# A minibinder on the strand and helix surface of a Chitinophaga protein

The surface covered by this binder consists of an exposed β-strand, neighbouring strands and loops, and a short helix. Nonpolar side chains lie across it, with charged ones nearby. It belongs to a carboxypeptidase regulatory-like domain-containing protein from Chitinophaga, and its partner is an 80-residue minibinder.

Target sequence: MNRFLPFLLLFSLAGFAQQKSVYIINGREVDSAEMVGVKIKKIDVATGLRSTGMHERGGKRVLIVHLEDEQYNLFGIVTNERGKPIANAKVDTVQTDACGHFYLKGVKAGSRIMISRKGYADQFIDIYKRPDDLLTVQLRKK

Starting binder: GEKKFSIDLDLMDPKAKKIFQMVFSVMPKKEGEGPDFIFDSPESMFEQMREFIRKNKSPEEQEEVLKILEEEFGIVLANQ

Modelled complex:
């Protein structure tokens, strides 16, 4: 009987109380729910971050995730907090139209996109994967 | 720091890469909704992928997937 089989059986039986992994994309921590559907090129597993004090107690595994080299075309709408469209909001290199819509071509996986409009606080979105649907971005007045 | 390893999916057989991406794209979940990966070594990672597939796929779906993973794991060990 090989030494991994007993070890893995113990984890399987006790297992779902195990410590959570920390996901890092482009130097930013990413919640595990946001990893669903992300296309991965490479994973580096780091145990030094555990030992260097990212967490004071028992280490977490740190997964440094390198994304597949992909680009996405993004369609979306920018609204205020009440859901009303905001025209002429800057979305990276383009502006929203009269209905608050934008189309942004060729966004590289892992990009952080800034959305801004005079009188509103800046908003950011992280693009880790191809969006399933229309992006909706809400801006808050300053 | 401590020993670490890397899994480079661009170096994998294309079928193994698809399986790895499929498993990984569904395993990260909201806190408390299922198992996280526990990566101590390449061996433990492949064992966890096997267990995920056995728990989440019918026997008919498992046979080809597990065969591809076993072949890829053998290649990884041979390159040690």

All structures and effects on binding described here are computed predictions, not measurements. Each design is made from the working design, the best so far, which at first is the starting binder.

## The paired strand and the Arg61 side of the target

The first design combines Phe5Tyr, Gln21Trp and Asp40Asn. Binder Phe5 pairs with target Val45, Gln21 hydrogen-bonds to the backbone of target Ile40, and Asp40 forms a salt bridge with target Arg61. Predicted binding after these mutations is reduced. No reliable pose emerges, so contacts cannot explain the loss, and no single mutation can be blamed.

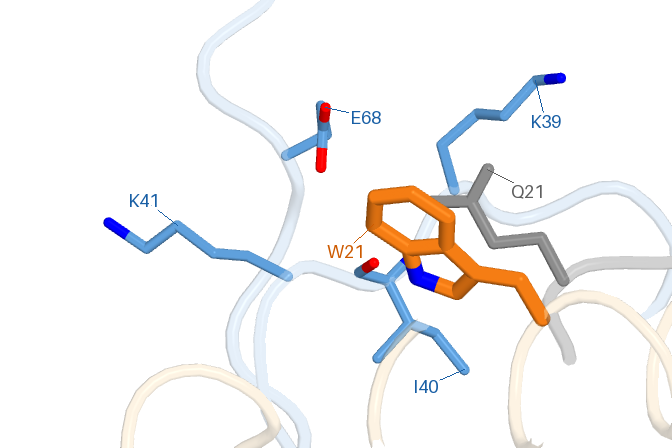
Gln21Trp near target Lys39, Ile40 and Glu68, with the old side chain gray, the new one orange and target residues blue. Throughout, dashed lines are the polar contacts of just the one model drawn; a bond that most other predictions lack is treated as absent in the text.

Glu2Arg, Phe39Asp and Glu43Pro come next. Binder Glu2 grazes target Thr47, Phe39 rests on target Val45 and Leu63, and Glu43 has no lasting contact. With this set included, the binder is expected to underperform the working design. Its placement is uncertain, but a carboxylate may suit those nonpolar partners poorly, and proline could disturb the binder's second helix.

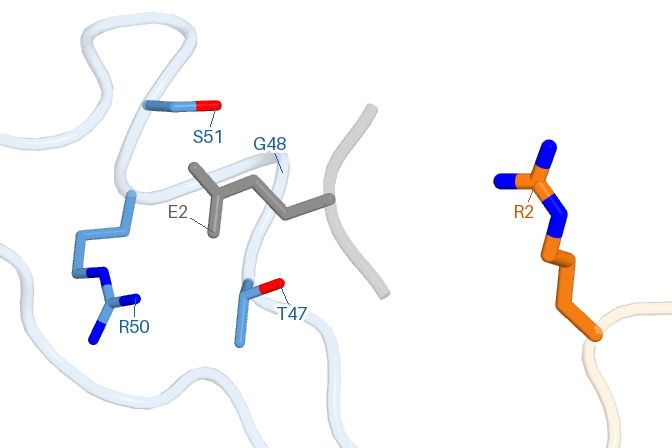
Glu2Arg beside target Thr47, Gly48, Arg50 and Ser51.

Ile7Leu, Glu31Tyr and Glu43Leu alter a strand residue paired with target Ile43, a helix residue lying against target Lys20, and the noncontacting Glu43. The computed effect on binding is detrimental, and the pose is unresolved. Leucine favors strands less than β-branched isoleucine does, which may contribute.

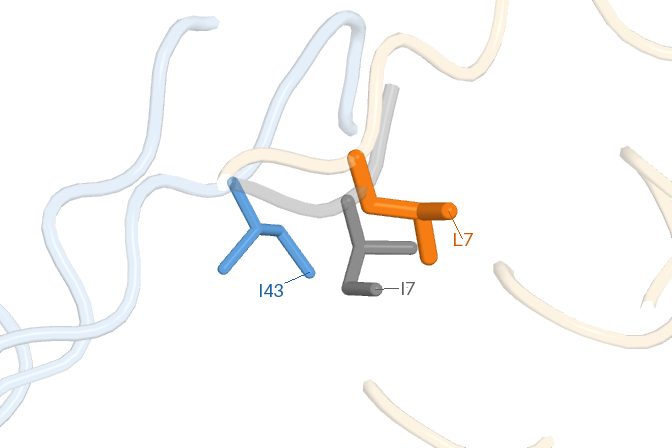
Ile7Leu beside target Ile43.

Gly32Gln and Gly34Leu accompany Asp40Lys. Binder Gly32 has no steady partner, Gly34 brushes target Phe16, and Asp40 pairs with target Arg61. Predicted affinity worsens sharply, with no dependable pose. Lysine would put a positive charge beside the arginine, and replacing the glycines may restrict the turn out of the binder's first helix.

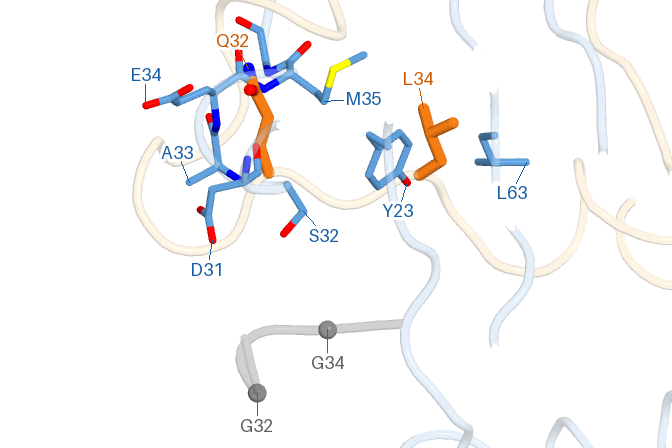
Gly32Gln and Gly34Leu with target Tyr23, Leu63 and the stretch from Asp31 to Val36.

## The first helix and its flanking contacts

Phe5Tyr and Ser25Gly change the binder ring on target Val45 and a helix residue whose backbone bonds to target Gly37. This variant is predicted to bind far more loosely than the working design. It cannot be placed reliably. Glycine may loosen the helix where, in this background, it holds a target loop.

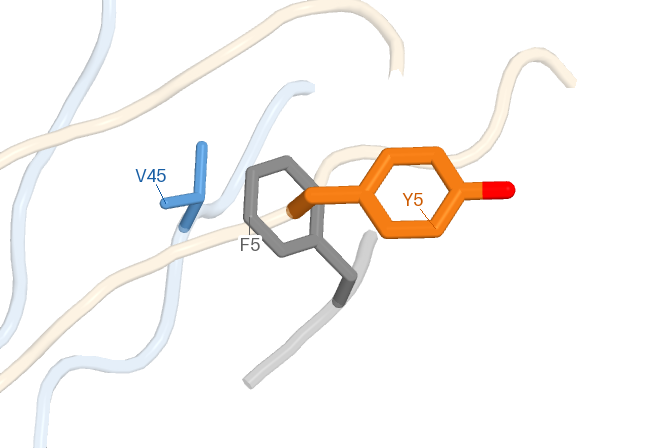
Phe5Tyr beside target Val45.

Another design joins Glu2Arg, Phe24Leu and Phe39Lys. Binder Glu2 skims target Thr47, Phe24 nestles among target Tyr23, Met35, Ile40 and Ile43, and Phe39 covers target Val45 and Leu63. Modelled binding after these changes is greatly reduced. The pose is undefined, but leucine may underfill the space occupied by the ring, while lysine brings charge to a nonpolar contact.

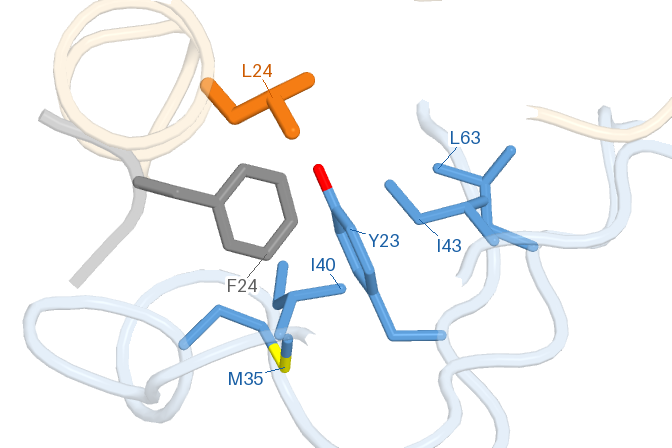
Phe24Leu among target Tyr23, Met35, Ile40, Ile43 and Leu63.

Ile7Val and Gln21Trp replace residues that hydrogen-bond to the target backbone at Ile43 and Ile40, respectively. Carrying both, the binder is expected to fall far short of the working design. No trustworthy contacts are available to explain this, although the shorter valine might support the binder's strand less well.

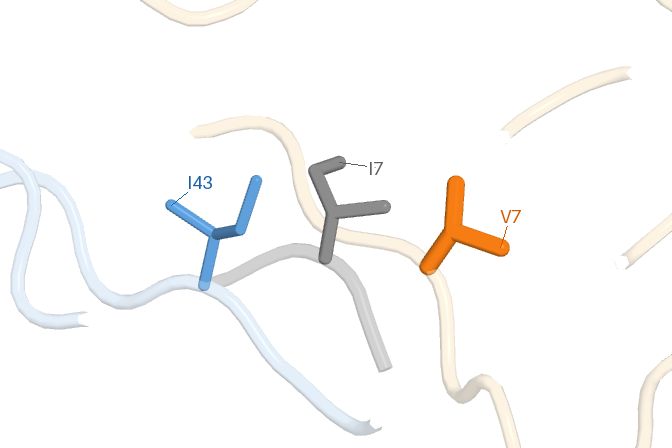
Ile7Val beside target Ile43.

Leu9Glu, Lys29Ser, Pro35Met and Asp40Trp arrive together. Binder Leu9 pairs with and leans on target Lys41, Lys29 grazes target Ala33, Pro35 meets target Phe16, and Asp40 bridges to target Arg61. The predicted effect is strongly detrimental, leaving no settled pose. A charge in place of Leu9 could unsettle the end of the strand pairing, one of several possible causes.

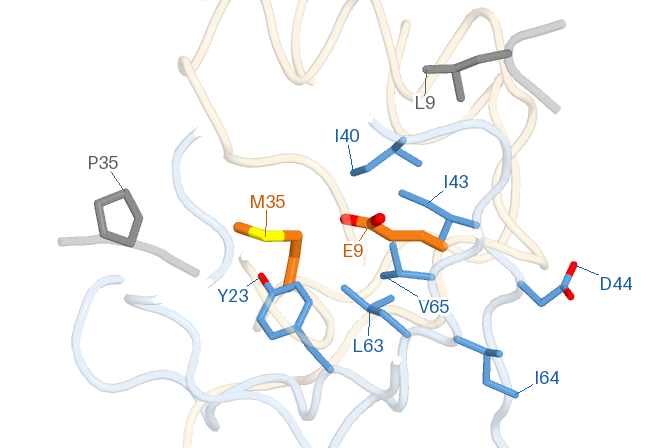
Pro35Met and Leu9Glu with target residues including Tyr23, Ile40, Ile43 and Leu63.

Pro28Ala is paired with Asp40Asn. Binder Pro28 sits in the first helix against target Ser32 and Met35, while Asp40 holds the salt bridge to target Arg61. Predicted affinity improves, and both mutations enter the working design. Ala28 contacts target Tyr23 and Met35 and makes a backbone hydrogen bond to target Ser32, while Asn40 hydrogen-bonds to the arginine. Binder Lys29 now reaches target Val36, and Glu31 bonds to target Ser21. Some contacts disappear, including the bond from binder Ser25 to target Gly37. Alanine restores the backbone NH that proline lacks and may let the helix settle differently, though its contribution is not isolated.

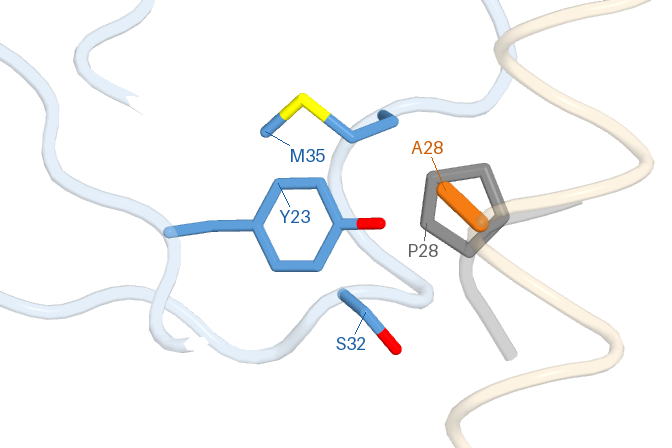
Pro28Ala beside target Tyr23, Ser32 and Met35.

The next design carries Glu2Gln, Gln21Tyr, Phe24Arg and Glu31Val. Binder Glu2 and Gln21 bond to the target backbone at Thr47 and Ile40. Phe24 fills its nonpolar cluster, now including target Leu63, and Glu31 bonds to target Ser21 and Tyr23. The variant is predicted to be a much looser binder, with no clear pose. Arginine is probably costly to bury, and valine cannot supply the glutamate's side-chain hydrogen bonds.

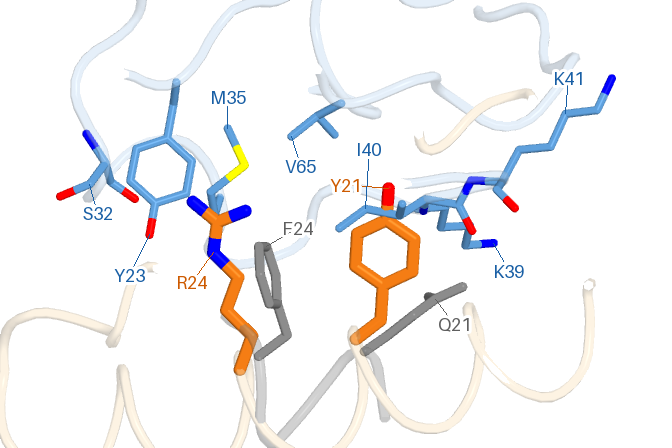
Phe24Arg and Gln21Tyr with target residues including Tyr23, Met35, Lys39 and Ile40.

## Around target Val45 and Ala46

Phe5Tyr, Lys29His and Phe39Met alter residues resting on target Val45, Val36 and Leu63, respectively; the Phe39 backbone also bonds to target Arg61. Computed binding after these mutations is reduced. Tyr5 preserves the strand contacts, His29 touches target Ala33 and Val36, and Met39 shifts to target Val45. Binder Phe24 loses target Met35, and Gly32 loses a backbone bond to target Ser32, suggesting a less well seated helix.

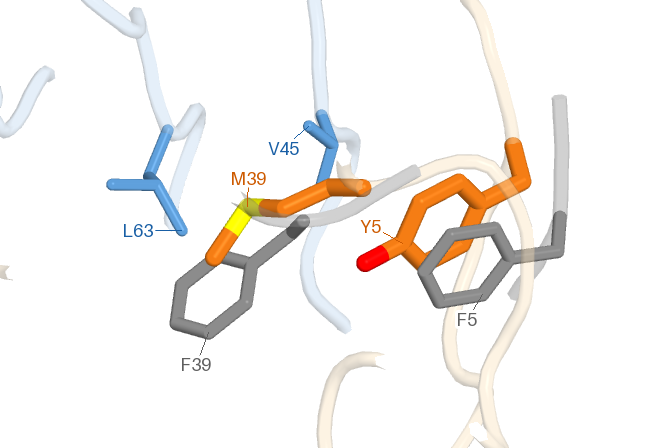
Phe5Tyr and Phe39Met beside target Val45 and Leu63.

Lys4Arg is combined with Phe5Tyr and Ser25Gly. Binder Lys4 and Phe5 both make backbone bonds with target Val45, and Ser25 now lies against target Met35. With these mutations included, the binder is expected to outbind the working design, so all three are carried forward. Arg4 lies on target Ala46, Tyr5 keeps the old contacts, and Gly25 only brushes target Met35 and Val36. The backbone bond to target Thr47 passes from binder Glu2 to Lys3, which no longer sits near the like charge of target Lys42. Phe5Tyr with Ser25Gly fares badly in the starting binder, so the difference may reflect Arg4, the altered helix contacts, or both.

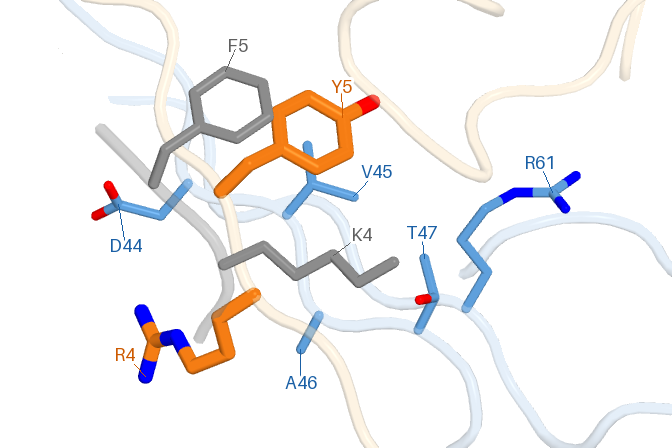
Phe5Tyr and Lys4Arg with target Asp44 through Thr47 and Arg61.

## The target strand and its neighbouring loops

Arg4Lys, Phe20Glu and Glu47Met follow. Binder Arg4 contacts target Ala46, Phe20 covers target Ile43, and Glu47 has no stable partner. The modelled effect on binding is severely detrimental, and placement becomes unreliable. Exchanging an aromatic ring for a carboxylate against isoleucine is a plausible cause.

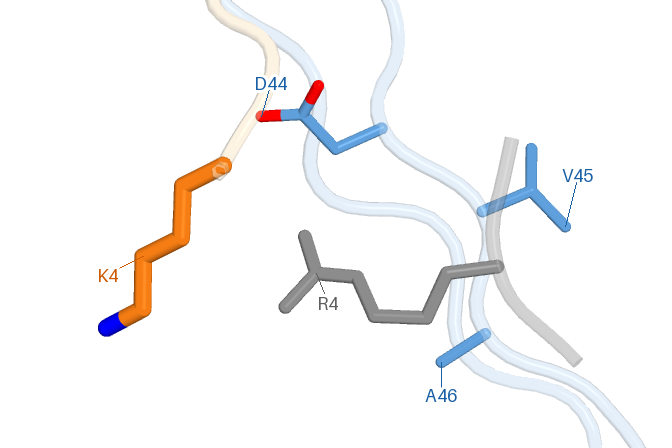
Arg4Lys beside target Asp44, Val45 and Ala46.

Gly1Glu, Asp8His, Lys17Val and Phe20Arg form another design. Binder Gly1 lightly touches target Thr47 and Gly48, as Asp8 does target Lys41 and Lys42. Lys17 forms a salt bridge with target Glu68, and Phe20 rests on target Ile43. Predicted affinity falls steeply, without a credible pose. Losing the ion pair and again placing charge at binder position 20 may both contribute.

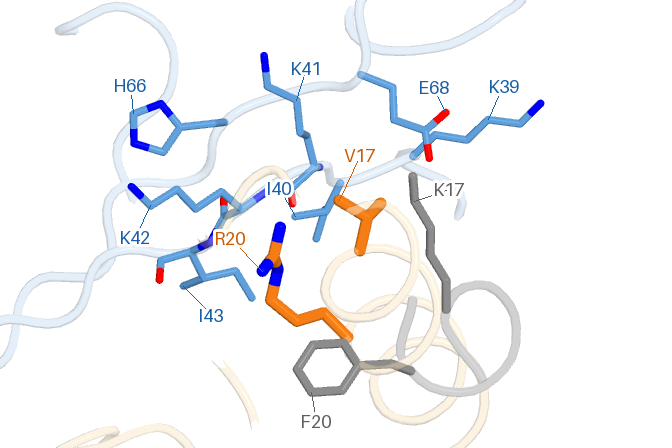
Phe20Arg and Lys17Val with target Lys39 through Ile43, His66 and Glu68.

Arg4Asn and Ser6Met change the binder strand where it touches target Ala46 and hydrogen-bonds to target Asp44. This variant is predicted to bind far more weakly than the working design. Its pose is uncertain, but methionine lacks serine's hydroxyl, and asparagine is short and a poor strand former, so either could weaken the pairing.

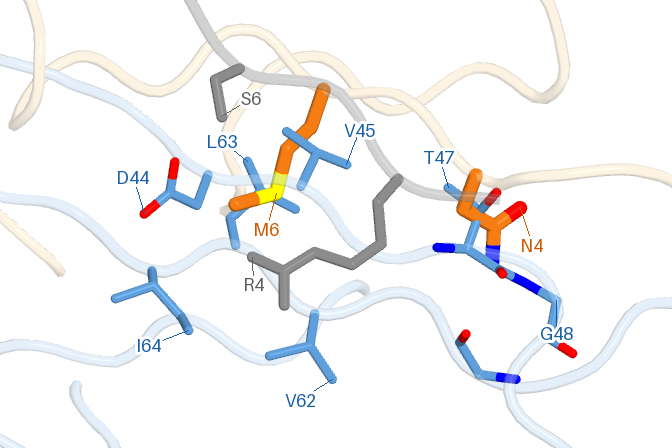
Ser6Met and Arg4Asn with target residues including Asp44, Val45 and Thr47.

Lys3Gln, Gln21Trp, Asp36Pro and Phe39Met are made together. Binder Lys3 pairs with target Thr47, while Gln21 lies against target Lys39 and Ile40, bonding to the Ile40 backbone and to target Glu68. Asp36 grazes target Gln18, and Phe39 contacts target Arg61 and Leu63. Predicted binding after these mutations is improved, and all four are kept. Gln3 retains the strand bond. Trp21 spreads across target Lys39, Ile40 and Glu68 and still bonds to the Ile40 backbone, Pro36 settles on target Gln18, and Met39 lies along target Arg61. The indole may help by combining a broad face with a hydrogen-bond donor. However, Trp21 and Met39 also occur in losing designs, so any benefit seems to depend on context.

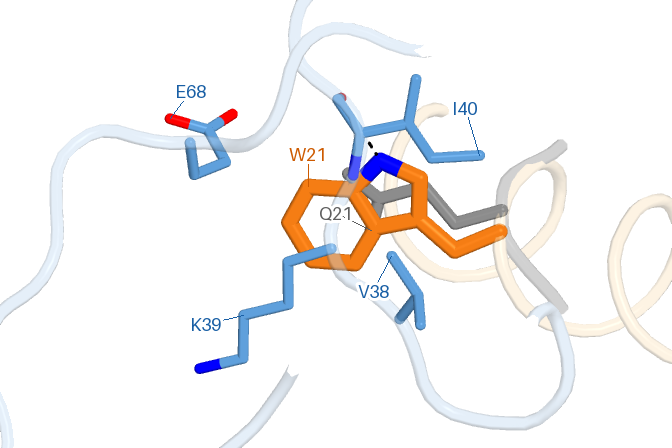
Gln21Trp beside target Val38, Lys39, Ile40 and Glu68.

## The whole interface

The best design carries Lys3Gln, Lys4Arg, Phe5Tyr, Gln21Trp, Ser25Gly, Pro28Ala, Asp36Pro, Phe39Met and Asp40Asn. Its interface is modelled with confidence, and its predicted binding is far better than that of the starting binder.

Final binder: GEQRYSIDLDLMDPKAKKIFWMVFGVMAKKEGEGPPFIMNSPESMFEQMREFIRKNKSPEEQEEVLKILEEEFGIVLANQ

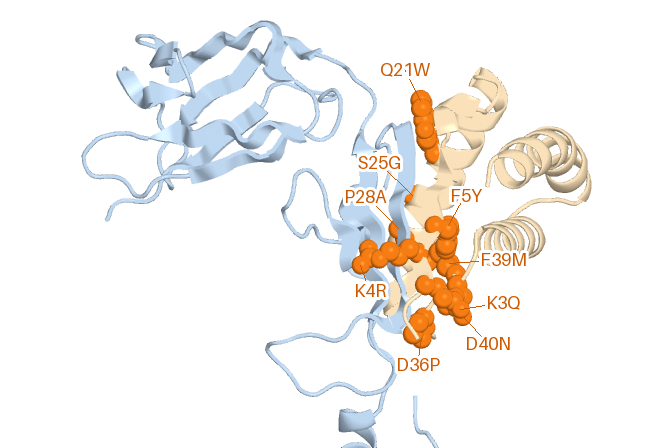
The final complex, with the target pale blue, the binder pale orange and side chains that differ from the start shown as orange spheres.

The predictions favor a binder strand whose backbone, at positions 3, 5, 7 and 9, pairs with target Thr47, Val45, Ile43 and Lys41. Along it, the favored binder has arginine at 4, an aromatic ring at 5, a small hydrogen-bonding side chain at 6 for target Asp44, and isoleucine at 7.

On the binder helix, they favor Phe20 and Phe24 over the nonpolar patch around target Ile43, a donor at 21 for the target's Ile40 backbone, and a small alanine at 28. At the margins, binder Lys17 complements target Glu68, Glu31 engages target Ser21, Tyr23 and Arg61, and a nonpolar side chain at 39 lies along that arginine.

The predictions disfavor designs with charge at binder positions 9, 20, 24 or 39, a smaller side chain at 24, or lysine or tryptophan at 40. Because every design changes several residues, these preferences are inferences, and mutations are best judged in combination: all three from the first, losing design are present in the best one.